# Mutating a nanobody against a bacterial eL8/eL30/eS12/Gadd45 domain

The target is a bacterial ribosomal protein eL8/eL30/eS12/Gadd45 domain-containing protein, possibly just one domain of it.

Target sequence: MNEAKIRTLLGLARRARKLAVGASAVEAHLRKQAIYLILLAEDAGANKERKLQNQLTSLQLKCPVIRYANKHDLGEILNHPDVAIIGVLDRHFADGIIMHAHFDGK

Starting nanobody (VHH): QVQLQESGGGLVQPGGSLRLSCAASGSISDFLYVGWYRQAPGKQREPVAISSSGGSTMYAEPVKGRFTISRDNAQNKVYLQMNSLKPEDTAVYYCWLYRGAFLDDSWGQGTQVTVSS

The two are predicted to dock like this:
Amino acid sequence: MNEAKIRTLLGLARRARKLAVGASAVEAHLRKQAIYLILLAEDAGANKERKLQNQLTSLQLKCPVIRYANKHDLGEILNHPDVAIIGVLDRHFADGIIMHAHFDGK
Amino acid sequence: QVQLQESGGGLVQPGGSLRLSCAASGSISDFLYVGWYRQAPGKQREPVAISSSGGSTMYAEPVKGRFTISRDNAQNKVYLQMNSLKPEDTAVYYCWLYRGAFLDDSWGQGTQVTVSS
Repeated sequence: MNEAKIRTLLGLARRARKLAVGASAVEAHLRKQAIYLILLAEDAGANKERKLQNQLTSLQLKCPVIRYANKHDLGEILNHPDVAIIGVLDRHFADGIIMHAHFDGK
Repeated sequence: QVQLQESGGGLVQPGGSLRLSCAASGSISDFLYVGWYRQAPGKQREPVAISSSGGSTMYAEPVKGRFTISRDNAQNKVYLQMNSLKPEDTAVYYCWLYRGAFLDDSWGQGTQVTVSS
């Protein structure tokens, strides 16, 4: 996982207003089919993860979900207190984040 | 449940070329990402190349400019063209498909690539 590239892409996506931050915003954009990637903090908790799984199943969506960082780290990137879940609203940002999640920064 | 089978591996001299092929038992047009991973002896499996359904690609730094991923949705195949091969490229190469959500990845059984004089 290339942490530095992912943090950069998240910062750019935030400035471009291409992030849905938090469970309510993510749910709203899922219903519009406007999410290309979901980032779930590794410490988000089992209840939030199960709720997300149920939402995707109910809406018949195949949106990628990756576990990334923790709530504190995501909050720092977004200049926001602890963030458990983020929706990426742009395909190019989502592709970049997913691909760098698979590649090492070395 | 898509089954994947790699082919095209083998023994090649340094500087040589190989083309890996991955045949899928079903349609690959539904997969958001396709890619190639490799595993050298005693090392962890590592990504080599990834392609999105939208045409974006990414390569590991050691293979940039030498390897090219492509897909043929009509034939349900994914390819890896490997040029200017080096001994460091010696590994088992795995095809990988990702469908999305919390679904498990689909992996092939692997094909051996050996680069040696």

Residues are numbered sequentially along each chain, not by an antibody scheme. Nothing here is measured in a laboratory: the structures and every outcome are computed predictions.

The site has two parts. A target helix bearing D95, I98, M99, H100 and H102, followed by F103, meets the nanobody's CDR1, CDR2, framework and the base of CDR3. Nearby, the target's K62–P64 loop, strand residue V65 and a helix bearing E49, L52, Q53 and L56 receive CDR3.

Each trial mutates the parent sequence, the best design so far, and is compared with it. Mutations are always in the nanobody.

## Trial 1: M58I+R99E

M58I+R99E leaves predicted affinity about the same, and the parent sequence stays. In CDR2, isoleucine keeps methionine's hydrophobic contacts with target M99, H100 and F103. In CDR3, R99 only grazes target K62, and glutamate finds no lasting partner despite its complementary charge.

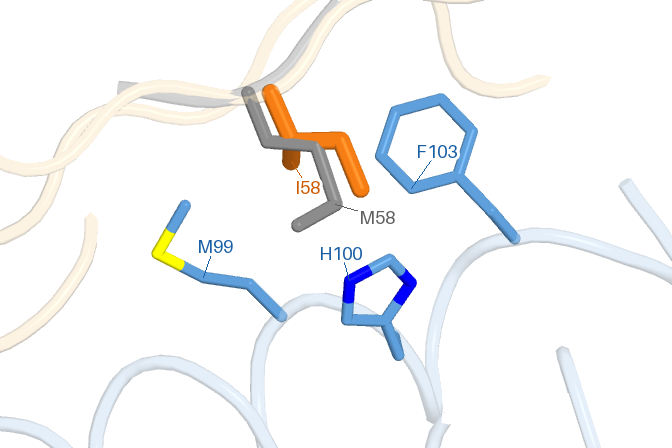
M58I beside target M99, H100 and F103, with the old side chain gray, the new one orange and target residues blue. Throughout, dashed lines are the polar contacts of just the one model drawn; the discussion ignores those that don't recur across predictions.

## Trial 2: Y33S+F102M

Y33S+F102M ranks worse and is dropped. In CDR1, Y33 hydrogen-bonds to target D95 and lies against I98 and M99, whereas serine just brushes I98. In CDR3, methionine keeps F102's contacts with target E49, L52, Q53 and V65 but loses L56. Either loss could matter.

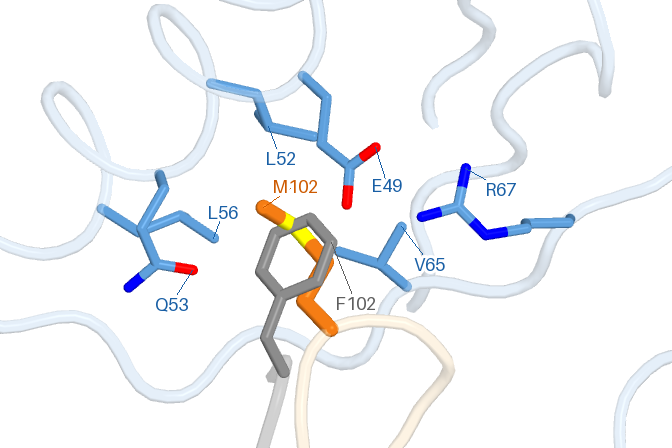
F102M among target E49, L52, Q53, L56 and V65.

## Trial 3: T57R+M58W

With T57R+M58W in CDR2, predicted affinity falls sharply. Position 57 stays marginal to target M99, while tryptophan loses methionine's contact with H100. The nanobody shifts, and its Y37 and I50 let go of target H102. The bulky ring may fit poorly, though its effect is not isolated.

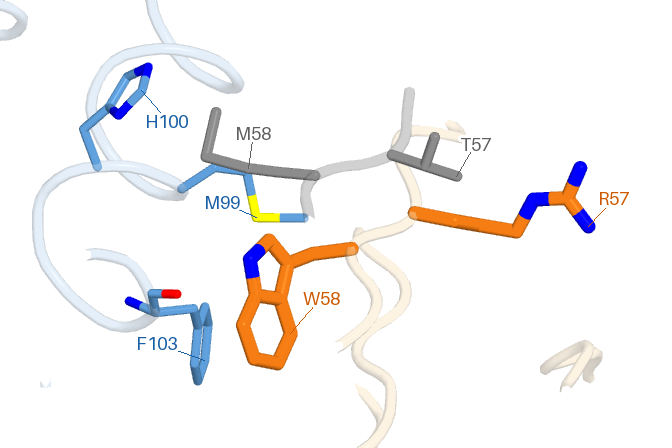
T57R+M58W near target M99, H100 and F103.

## Trial 4: F102S

F102S is predicted to destabilize the complex. Phenylalanine fills the space between target L52, L56, V65, E49 and Q53, whereas serine scarcely reaches Q53. This single mutation suggests that burying a large nonpolar side chain here is valuable.

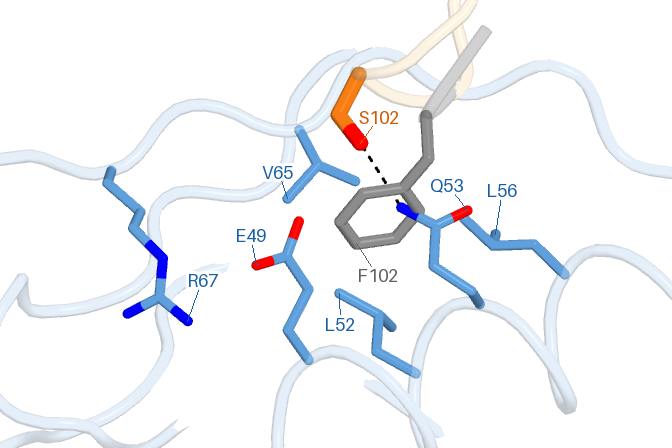
F102S beside target E49, L52, Q53, L56 and V65.

## Trial 5: Y33R

Y33R ranks far worse. Arginine might in principle pair with target D95, but the variant has no reliable modelled placement. Its charge may be unwelcome beside the hydrophobic I98 and M99 that tyrosine covers.

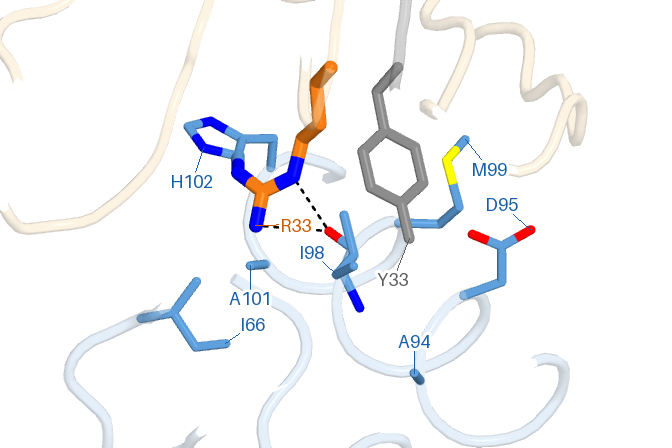
Y33R with target D95, I98, M99 and H102.

## Trial 6: Y98W

Predicted affinity rises with Y98W, which enters the parent sequence. Both rings rest against target P64. Nanobody G100 gains a backbone hydrogen bond to target V65, and S56 gains a hydrogen bond to D95, although Y33 loses M99. The larger ring may help by reseating CDR3.

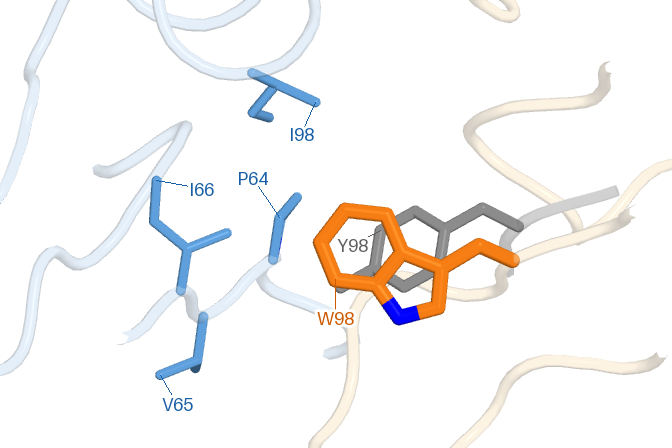
Y98W beside target P64, V65, I66 and I98.

## Trial 7: R99A+L103Y

R99A+L103Y ranks better, and both CDR3 mutations are carried forward. Alanine removes a positive charge close to target K62, and tyrosine skims L61 and K62 where leucine had no stable contact. Nanobody W98 now also reaches target I66 and H102, while the Y37 and G100 hydrogen bonds lapse. Relief of repulsion is plausible but unproven, since R99E brought no gain alongside M58I.

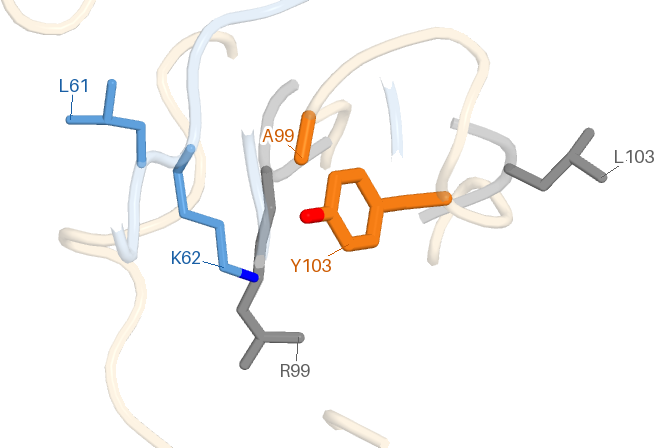
R99A+L103Y near target L61 and K62.

## Trial 8: S52N+W96Y

S52N+W96Y is predicted to destabilize the complex greatly. In CDR2, asparagine keeps serine's hydrogen bond to target D95, and in CDR3, tyrosine adds one to H102. However, nanobody S56 loses target D95 and M99. An extra hydrogen bond need not compensate for disturbed neighbors.

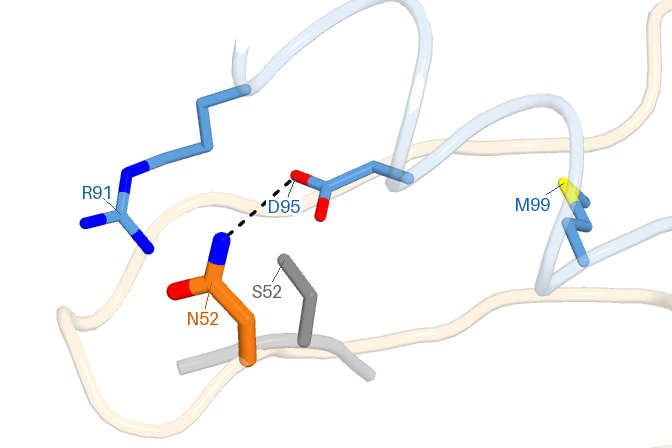
S52N beside target R91, D95 and M99.

## Trial 9: G54K+F102Y

Predicted affinity drops steeply with G54K+F102Y, and the model cannot place the nanobody with confidence. Lysine puts a positive charge in CDR2 where glycine grazed target R91, and tyrosine brings a hydroxyl toward the nonpolar L52, L56 and V65. Either could be responsible.

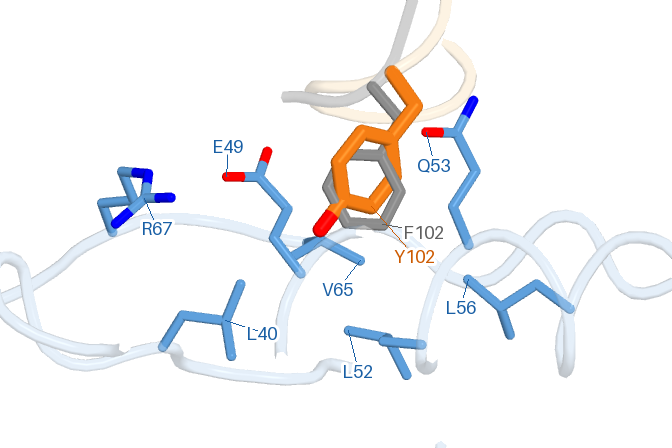
F102Y with target E49, L52, Q53, L56 and V65.

## Trial 10: I50V+G54N

I50V+G54N, both in CDR2, ranks far worse. The shorter valine retains target F103 but loses M99 and H102. Asparagine hydrogen-bonds to target D95, while nanobody Y33 loses D95 and M99. Thinner hydrophobic coverage of the helix may contribute.

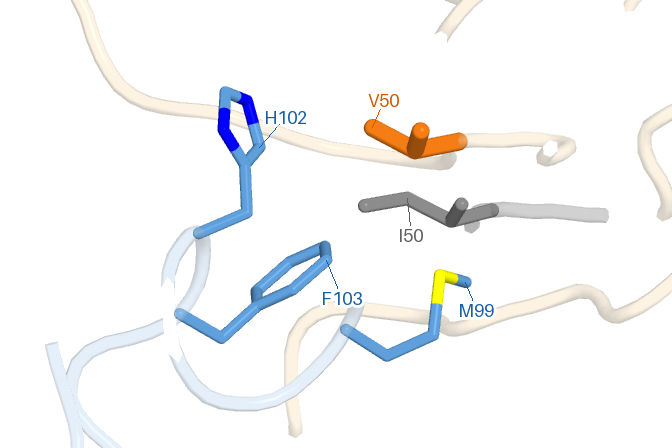
I50V beside target M99, H102 and F103.

## Trial 11: Y33I

Y33I lowers predicted affinity. Isoleucine touches target I98 and H102 but gives up D95 and M99. Nanobody I50 also loses target H102, and W98 loses P64. The β-branched side chain may seat the interface less well, despite new contacts from nanobody A101 to the target strand.

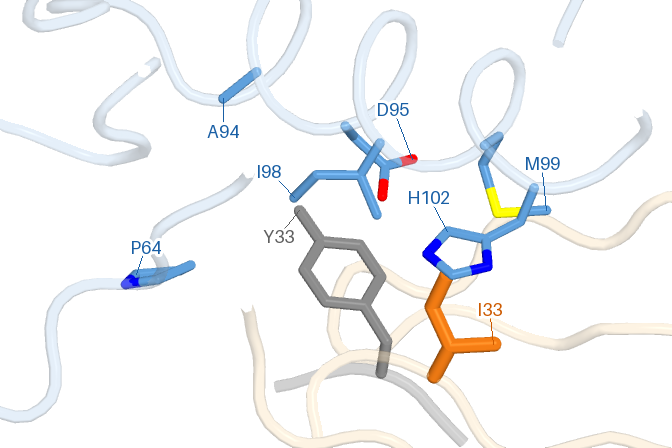
Y33I among target D95, I98, M99 and H102.

## Trial 12: S52Y

S52Y ranks about level with the parent sequence and is not kept. Serine's hydrogen bond to target D95 gives way to a tyrosine bond to R91. The nanobody moves, gaining polar contacts while its P47 loses target F103 and its I50 loses H102. These changes appear to cancel.

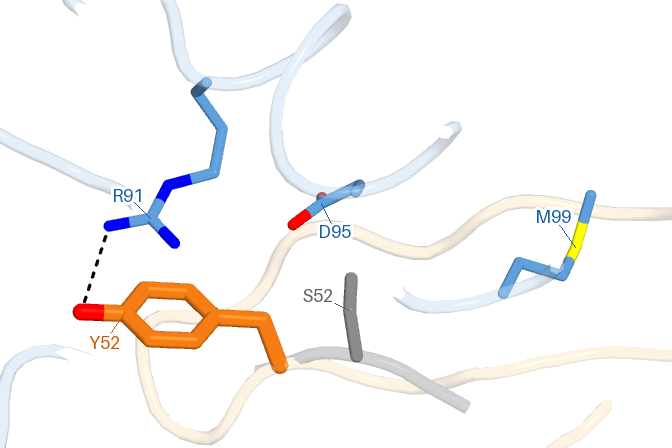
S52Y with target R91, D95 and M99.

## Trial 13: Y33M+S56D

Y33M+S56D is predicted to destabilize the complex severely. Methionine keeps target I98 and M99 but loses D95. In CDR2, aspartate replaces serine's hydrogen bond to D95 with a nearby negative charge, and nanobody S52 loses its bond too. Repulsion is a likely contributor, though the mutations are not separated.

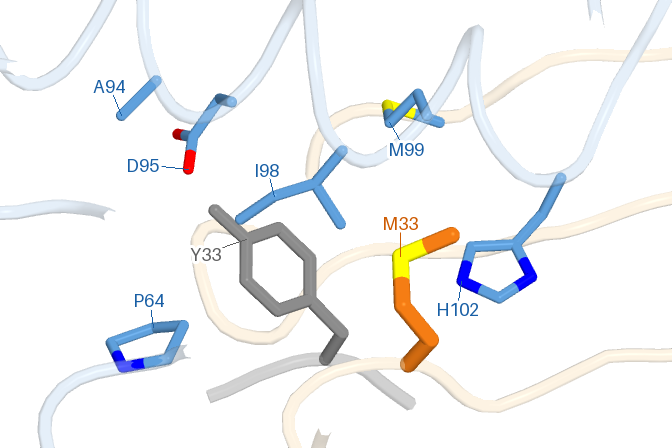
Y33M beside target D95, I98 and M99.

## Trial 14: L32N+A101I

L32N+A101I raises predicted affinity, and both mutations join the parent sequence. By now, CDR3's A101 makes a backbone hydrogen bond with target V65 and touches R67. Isoleucine preserves these and adds nonpolar contact with V65 and I66. In CDR1, asparagine gives up leucine's contact with target P64, but nanobody F31 settles against target Y36 and K62, and D30 makes a backbone hydrogen bond to R91. Either loop could supply the gain.

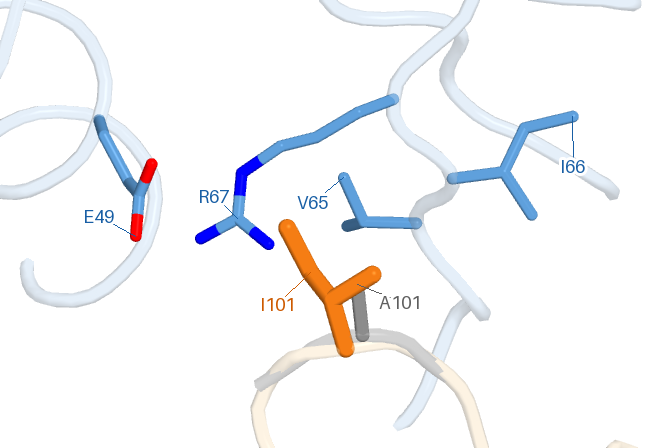
A101I along target V65, I66 and R67.

## Trial 15: G100L

G100L ranks much worse. Glycine in CDR3 hardly meets target P64 and V65, while leucine presses against K62, C63 and P64. Nanobody F31 loses target Y36 and K62, and D30 loses R91. Despite the added contact, this position may need glycine's small size or backbone freedom.

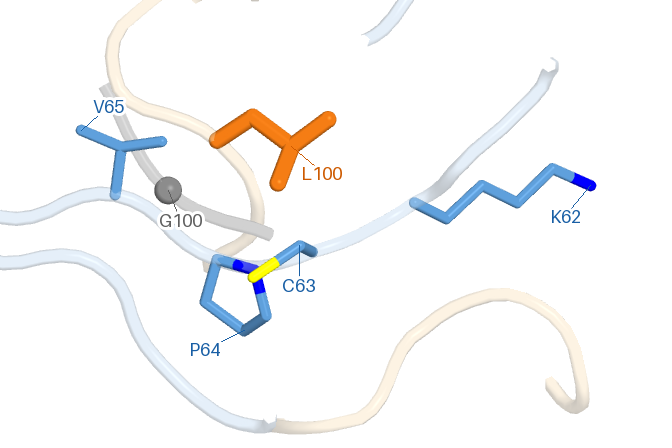
G100L beside target K62, C63, P64 and V65.

## Trial 16: Y59W

Predicted affinity falls with Y59W. Both rings in this CDR2 position only brush target F103. Nanobody D30 trades target R91 for a salt bridge with K62, and F31 loses Y36 and K62. These distant changes do not clearly explain the result.

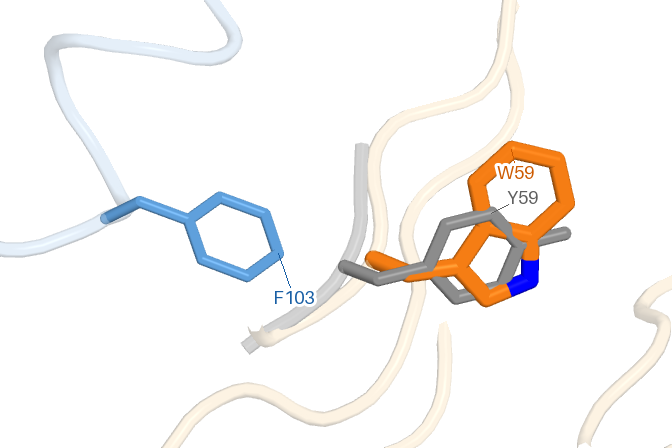
Y59W near target F103.

## Trial 17: Y33L

Y33L leaves predicted affinity essentially unchanged and is not adopted. Leucine contacts target I98 and H102 and gives up D95 and M99, so tyrosine's hydrogen bond is dispensable in this background. Nanobody D30 and F31 lose the same contacts as in the preceding trial. Leucine may fit better than isoleucine, although their parent sequences differ.

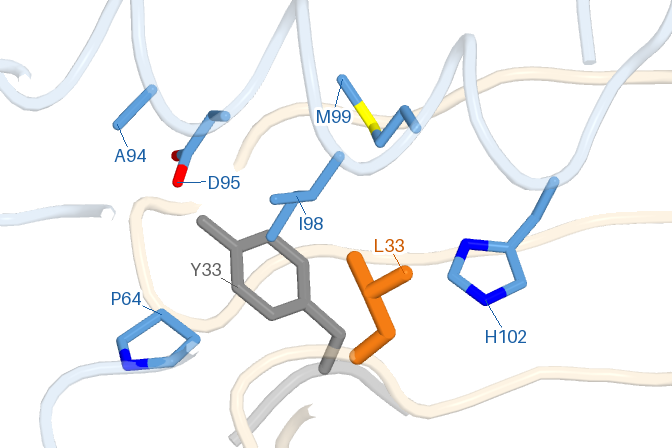
Y33L among target D95, I98, M99 and H102.

## Trial 18: Y33F+F102E

Y33F+F102E ranks far worse and yields no dependable structure. Phenylalanine lacks the hydroxyl that bonds to target D95, while glutamate puts a negative charge near E49 and the nonpolar L52, L56 and V65. Since Y33L is tolerated, glutamate is the likelier cause.

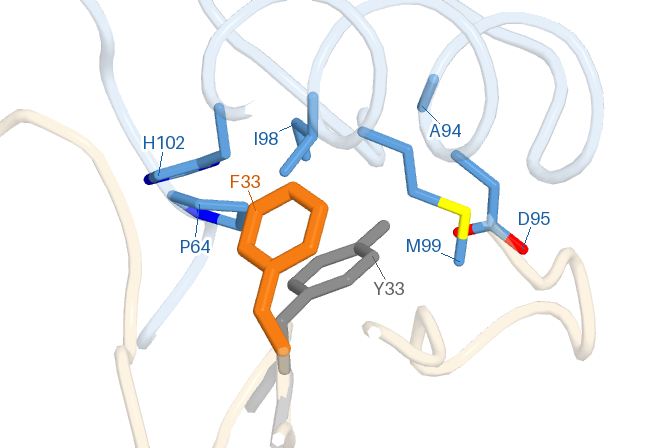
Y33F, with the variant laid onto the parent's pose, beside target D95, I98, M99 and H102.

## The resulting design

The best design is that of trial 14, carrying L32N+Y98W+R99A+A101I+L103Y. It ranks far better than the starting nanobody, and its interface is predicted with confidence.

Final sequence: QVQLQESGGGLVQPGGSLRLSCAASGSISDFNYVGWYRQAPGKQREPVAISSSGGSTMYAEPVKGRFTISRDNAQNKVYLQMNSLKPEDTAVYYCWLWAGIFYDDSWGQGTQVTVSS

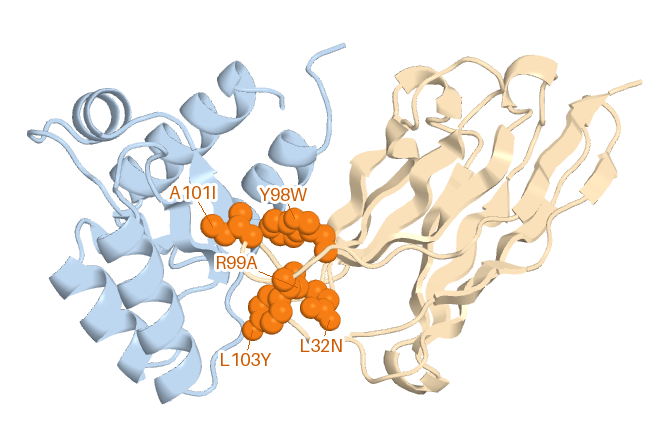
The final complex, with the target pale blue, the nanobody pale orange and side chains that differ from the start as orange spheres.

## What this target wants from a binder

The predictions favor nonpolar coverage of both parts of the site. In CDR3, they favor phenylalanine at 102 against target L52, L56 and V65, and tryptophan at 98 spanning target P64, I66, I98 and H102. Nanobody I101 lies along the target strand, bonded through its backbone to V65, and F31 covers the adjoining loop. I101, N32, A99 and Y103 are supported only as members of pairs.

Along the target's D95–F103 stretch, the predictions favor keeping nanobody I50, W96 and a medium hydrophobic residue at 58. Position 33 suits tyrosine, with leucine tolerated, and the small, neutral S52 and S56 offer hydrogen bonds to target D95.

The predictions disfavor serine at 102, arginine or isoleucine at 33, leucine at 100 and tryptophan at 59. Paired mutations also caution against placing like charges near target D95, R91 or E49. A new contact alone does not ensure higher predicted affinity, so the fit of the surrounding loops deserves equal attention.